Student: Our target is an EthD domain-containing protein, and the binder is a nanobody, numbered sequentially along its chain.

Target: MIKVMALMKRKDGMSFEDFRKWILEDHVAFARNLPGLRKYTSNVLRAENADAPFDGVSEMYFDDEAAMAAAFGTEVGKAAGGDAAAHCSNRFRMVCDEKQQF

Starting binder: QVQLQESGGGLVQAGDSLRLSCAASGRTFGISLMGWFRQAPGKEREFVAASYSTPSYADSVKGRFTISRNNAKNTVYLQMNSLKPEDTAVYYCVAVPNDDDVDYEDREANVYWGQGTQVTVSS

Co-folded model of the target and the binder:
Amino acid sequence: MIKVMALMKRKDGMSFEDFRKWILEDHVAFARNLPGLRKYTSNVLRAENADAPFDGVSEMYFDDEAAMAAAFGTEVGKAAGGDAAAHCSNRFRMVCDEKQQF
Amino acid sequence: QVQLQESGGGLVQAGDSLRLSCAASGRTFGISLMGWFRQAPGKEREFVAASYSTPSYADSVKGRFTISRNNAKNTVYLQMNSLKPEDTAVYYCVAVPNDDDVDYEDREANVYWGQGTQVTVSS
């Protein structure tokens, strides 16, 4: 199993509160329907920080990189990407090996 | 299964208005989101508007387009005012069901798209 961390910075002119609602509630409608998605967690900064390079992180789990690539290549994957592109000024995807420490 | 029927596209001049409609039929219970994407020739499909609890818009259409939804009819509308040649695209309706089945291993992706309606704005 691999972990994808999608780091996102709100688009210029978007309030932090609008971004918080978007990442925790609105974007979920597209992203939770990704085929092969095992677990999905949304994270947002507890408070606005203008100096932070990102405001939030989506954590997504897939069986392997092939499952991840297939999911993002589907029509729902493209819709989720388009929704993110419309709301973010900066995005970075980290494909991770995760080790649970306890 | 959800079927989406779009209407309202056409050829107009810059500055004109159009209203797109998209009606969902079939298994329509549990549709949590309806919205619009568009695709211009040679470009990727892009987000236009979504009927979130607070409607959301792409920057390029904000203030000119208004999304609205009639939940009783499972219909979403896109009122497009002050149209520009840059708005020329195929407009696609999207519907996303609220399927809370916890076993995502066996779930099909359930995002439904219409066939698209052409909007052409001449200068």

How does it sit?

Tutor: Mostly against helices. All structures and outcomes here are computed, not measured. Binder L33, F37, V94 and V96 gather around target F30, while F47 lies against target D83, A86 and H87. Binder R45, D59, D100 and E105 form salt bridges with target E75, K11, R32 and R38, respectively.

Student: Weaker or stronger with L33G/E105P/N110R?

Tutor: Predicted to be far weaker, with no reliable pose. Glycine removes the side chain covering target A29 and F30, and proline cannot keep the salt bridge to target R38. Any of the three mutations could contribute.

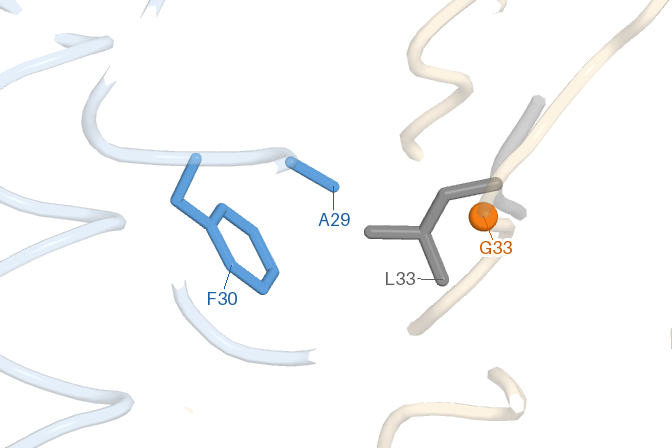
L33G beside target A29 and F30, with the old side chain gray, the new orange and target residues blue. Dashes in these pictures mark polar contacts in a single prediction; some don't hold up in repeat predictions, and the text doesn't count them.

Student: Briefly, what is the expected effect of S56G/D100L?

Tutor: It is expected to diminish binding greatly, leaving the placement uncertain. The mutations remove the groups that hydrogen-bond to target H87 and pair with target R32.

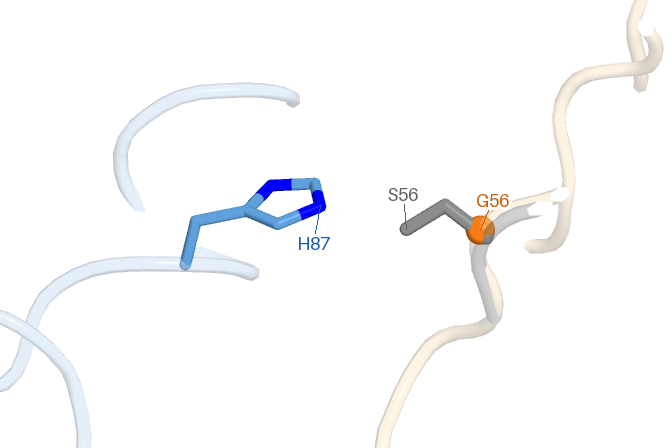
S56G near target H87, overlaid on the earlier pose.

Student: Up, down or flat after L33D/V111A?

Tutor: Sharply down in the prediction, without a dependable pose. Aspartate probably suits the nonpolar target A29 and F30 poorly, and alanine has less reach toward target N33 and V76.

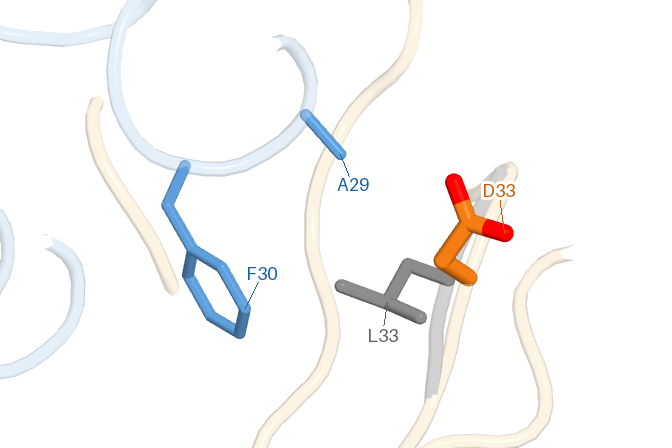
L33D near target A29 and F30, overlaid on the earlier pose.

Student: How would S32H/Y104I change the interaction?

Tutor: It is predicted to strengthen it, making this the running best. Binder Y104 only grazed target R32 and L37, whereas I104 nestles against G36, L37 and R38 and forms a backbone hydrogen bond with G36. A compact, branched side chain may let the backbones approach. Binder H32 brushes target E25 and A29 and could also contribute.

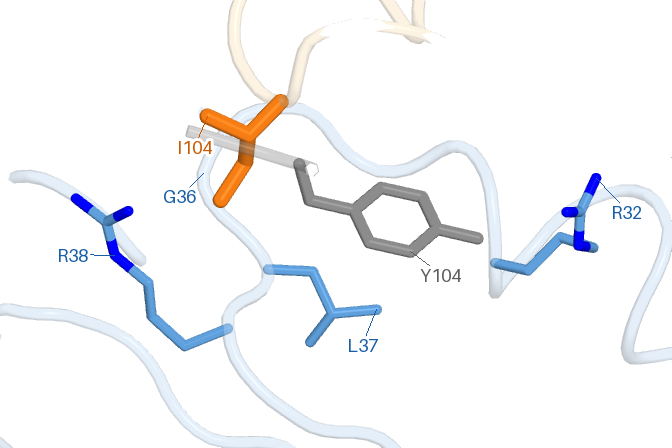
Y104I among target R32, G36, L37 and R38.

Student: Suppose we introduce S56H/N98Q. What happens?

Tutor: Predicted binding weakens, so we keep neither. Binder H56 retains serine's contacts with target H87, and Q98 adds a hydrogen bond through its backbone to target R32. The contacts don't explain the decline.

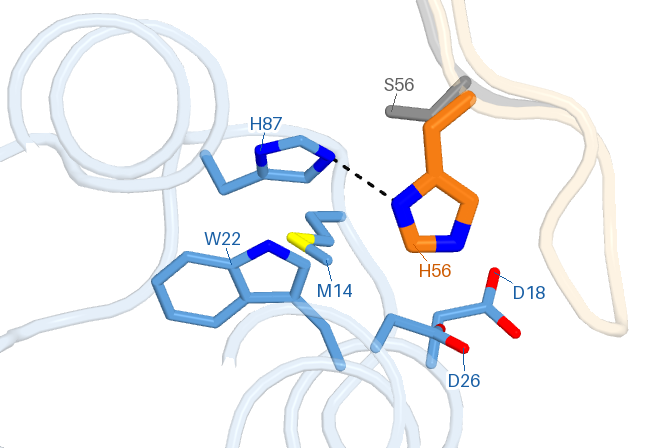
S56H near target W22, D26 and H87.

Student: Does it bind better with Y52R/D59Y/V111Y?

Tutor: No, it is predicted to be much worse, and no pose is convincing. Binder Y52 lay against target W22, D26 and D83, and D59 paired with target K11. Losing that charge pair may hurt, as may crowding target N33 and V76 with tyrosine.

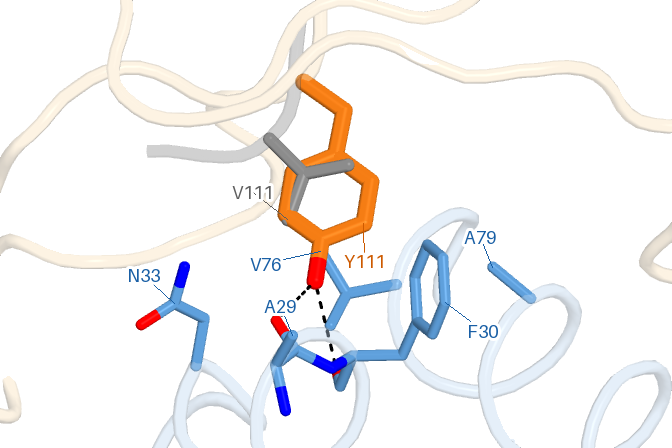
V111Y near target F30, N33 and V76.

Student: Is S56L/Y57R weaker or stronger?

Tutor: Much weaker, by prediction. Leucine loses serine's hydrogen bond and packing with target H87, R57 merely skims target D18, and binder Y52 leaves target W22. The lost hydrogen bond is a plausible contributor.

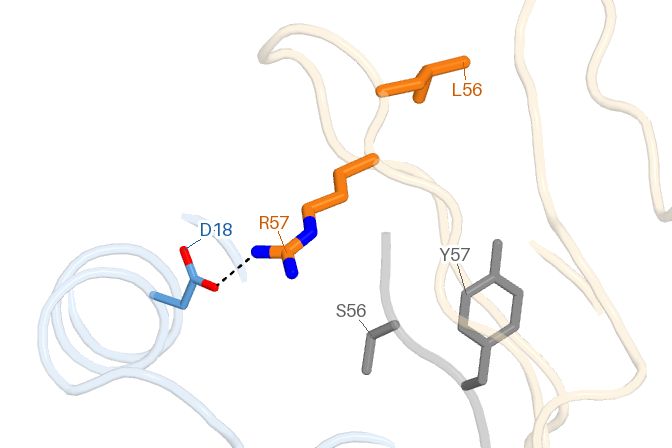
S56L/Y57R near target D18, with the old binder overlaid on the new pose.

Student: What should I expect from D59Y/D100T/R107K?

Tutor: Greatly diminished predicted binding, with no trustworthy pose. Again the acid facing target K11 disappears. Binder R107 also hydrogen-bonded to the backbone of target L34 and L37, and lysine keeps the charge but lacks arginine's broad array of donors.

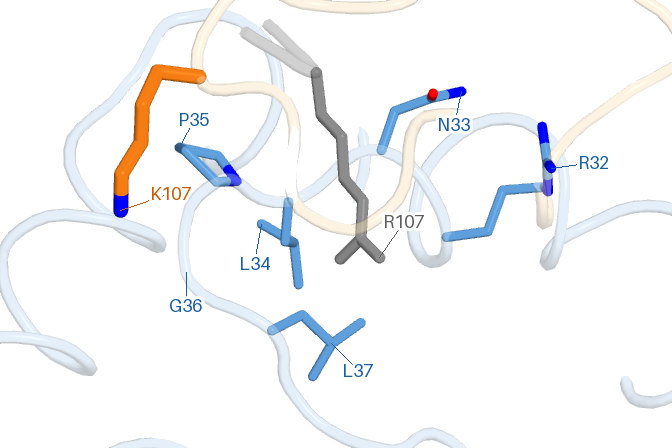
R107K beside target R32 through L37, overlaid on the earlier pose.

Student: Up, down or flat with Y52G/V96A/E105D?

Tutor: Up in the prediction, giving a new running best. Glycine gives up tyrosine's contacts with target W22 and D83, but binder H32 and L33 now engage target D26. Removing the ring may let them settle closer. Binder A96 still touches target A29, and D105 has no lasting contact. No mutation's share is isolated.

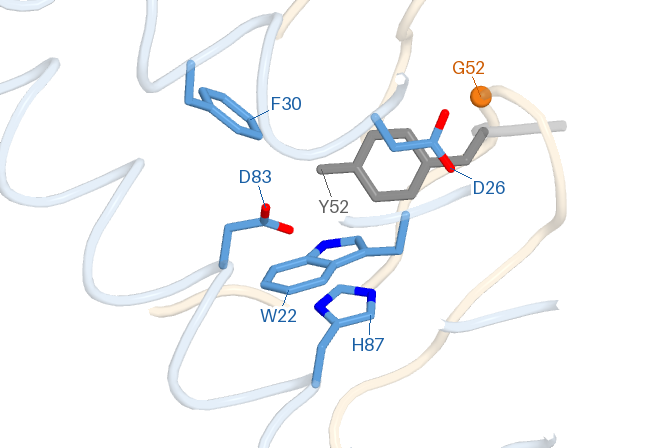
Y52G near target W22, D26 and D83.

Student: How would P97R/N98L affect the interaction?

Tutor: It would strengthen modelled binding, so both carry forward. Binder R97 hydrogen-bonds through its backbone to target N33, perhaps using the amide hydrogen that proline lacks. L98 trades asparagine's hydrogen bonds for packing against target V28 and R32, and binder D100 regains its salt bridge to R32.

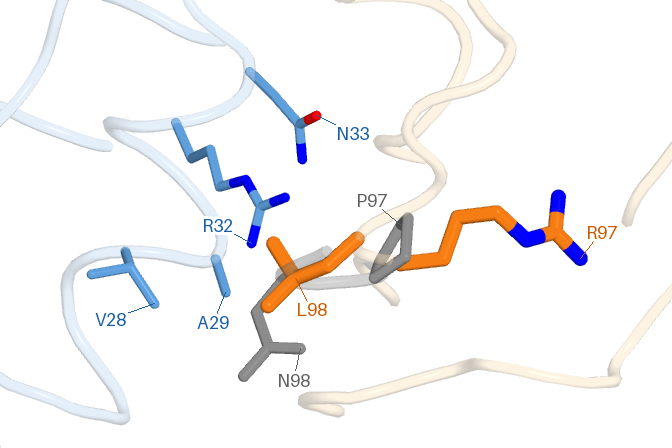
P97R/N98L near target V28, A29, R32 and N33, with the old binder overlaid on the new pose.

Student: Suppose we add V94F/N110S?

Tutor: Predicted binding falls steeply. Binder F94 still meets target F30, and S110 still hydrogen-bonds to target N33. However, binder L33, R97 and D100 lose their links to target A29, N33 and R32, respectively. The larger ring may displace its neighbours, though serine could share the blame.

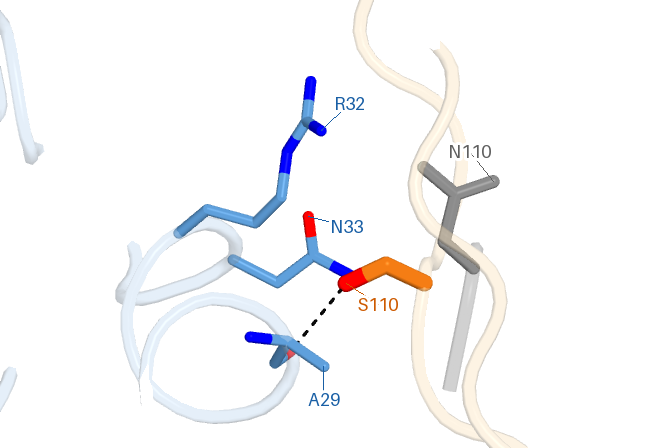
N110S near target A29, R32 and N33, with the old binder overlaid on the new pose.

Student: Is binding better with T54I/A58V/E108D?

Tutor: Yes, the prediction improves, and this becomes the running best. Binder T54 made only glancing contact, while I54 rests against target D18 and K21 and its backbone hydrogen-bonds to D26. Even charged residues offer carbon stems to pack against. Binder V58 reaches target A86, and D108 swaps target T74 for P35 while keeping N33 and V76.

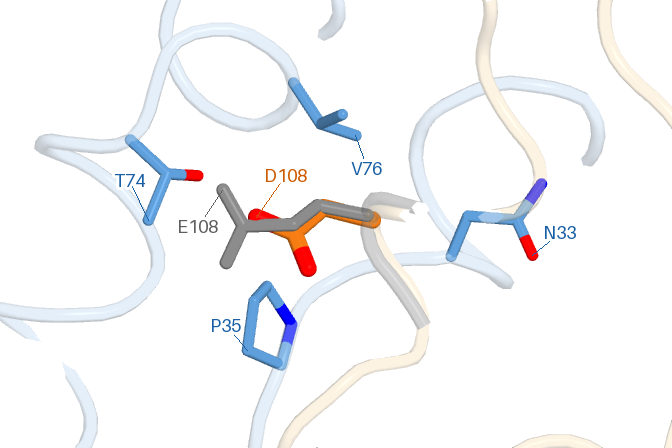
E108D among target N33, P35, T74 and V76.

Student: Weaker or stronger with S53T/I54T/R107H?

Tutor: Weaker, as modelled. Binder T53 keeps its hydrogen bonds to target D26, but T54 only brushes D18, K21 and D26. H107 loses arginine's hold on target N33 and L37. Either loss could matter.

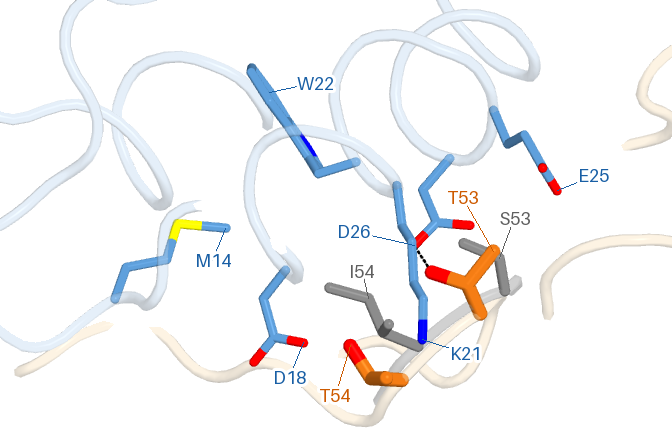
S53T/I54T near target D18, K21, E25 and D26.

Student: What is the expected effect of I54S/L98N?

Tutor: It is expected to diminish binding. Serine, like threonine, scarcely reaches target D18 and K21, and N98 loses target V28. Both positions seem to benefit from nonpolar packing, though they changed together.

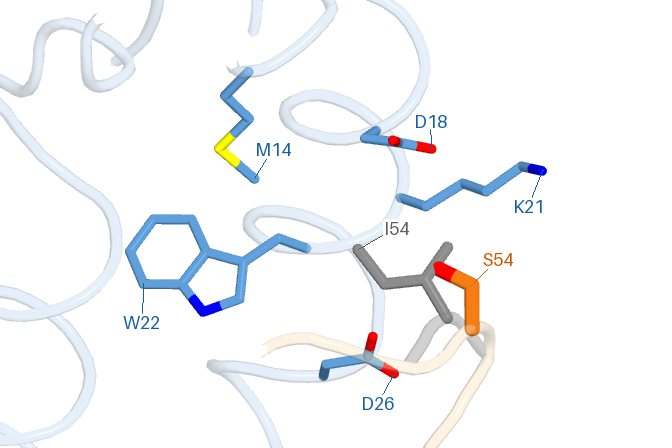
I54S near target D18, K21 and D26.

Student: Up, down or flat after I54L/I104L/N110W?

Tutor: Far down in the prediction, with the pose unresolved. Leucine branches differently from isoleucine and may fit less well at either site. But tryptophan also replaces a small hydrogen-bonding partner of target N33, so we can't single out the leucines.

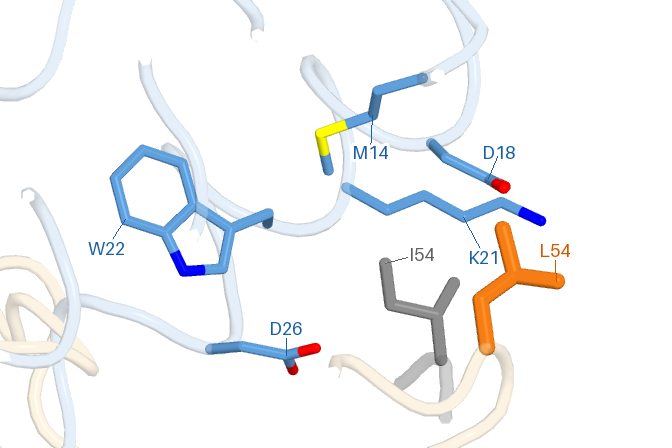
I54L near target D18, K21 and D26, overlaid on the earlier pose.

Student: How would R107N/N110V change things?

Tutor: It would greatly weaken predicted binding. Binder N107 loses arginine's contacts with target N33 and the L37 backbone. V110 still touches N33, but its side chain cannot hydrogen-bond. Polar contacts along this stretch appear valuable.

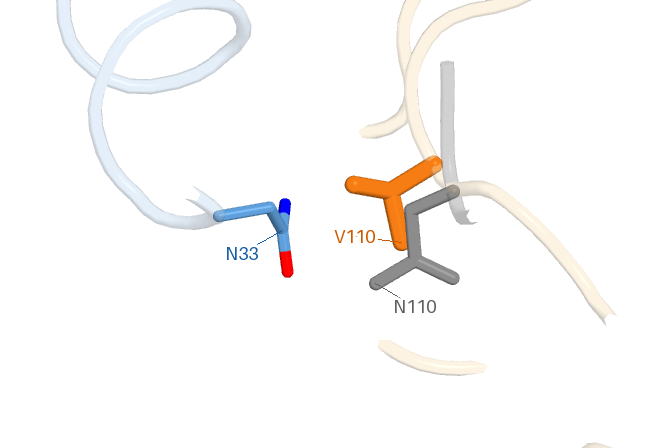
N110V beside target N33.

Student: Which design comes out best overall?

Tutor: The one carrying S32H/Y52G/T54I/A58V/V96A/P97R/N98L/Y104I/E105D/E108D. It is predicted to bind far better than the start, with a confidently modelled interface.

Final binder: QVQLQESGGGLVQAGDSLRLSCAASGRTFGIHLMGWFRQAPGKEREFVAASGSIPSYVDSVKGRFTISRNNAKNTVYLQMNSLKPEDTAVYYCVAARLDDDVDIDDRDANVYWGQGTQVTVSS

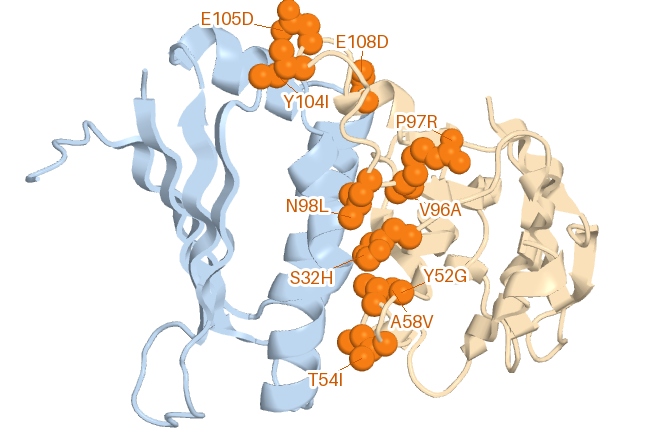
The final complex, with the target pale blue, the binder pale orange and side chains that differ from the start as orange spheres.

Student: So what does this target want from a binder?

Tutor: The predictions favor nonpolar cover for target A29 and F30, from binder L33, F37, V94 and A96. Framework F47 and W113 cover the helix bearing target A79 through H87. Around these, they favor aliphatic side chains: binder I54 against target D18 and K21, V58 against A86, L98 against V28, I104 against G36 through R38, and V111 against N33 and V76. Glycine at binder 52 may leave useful room near target D26.

They also favor well-placed polar partners: binder S56 for target H87, N110 for N33, and R107 for the L37 backbone. Binder R45, D59 and D100 keep their salt bridges to target E75, K11 and R32.

They disfavor glycine or aspartate at binder 33, small polar residues at 54, large aromatics at 94, 110 or 111, and replacing S56, D59, D100 or R107. Every candidate combined mutations, so each single-position preference remains an inference.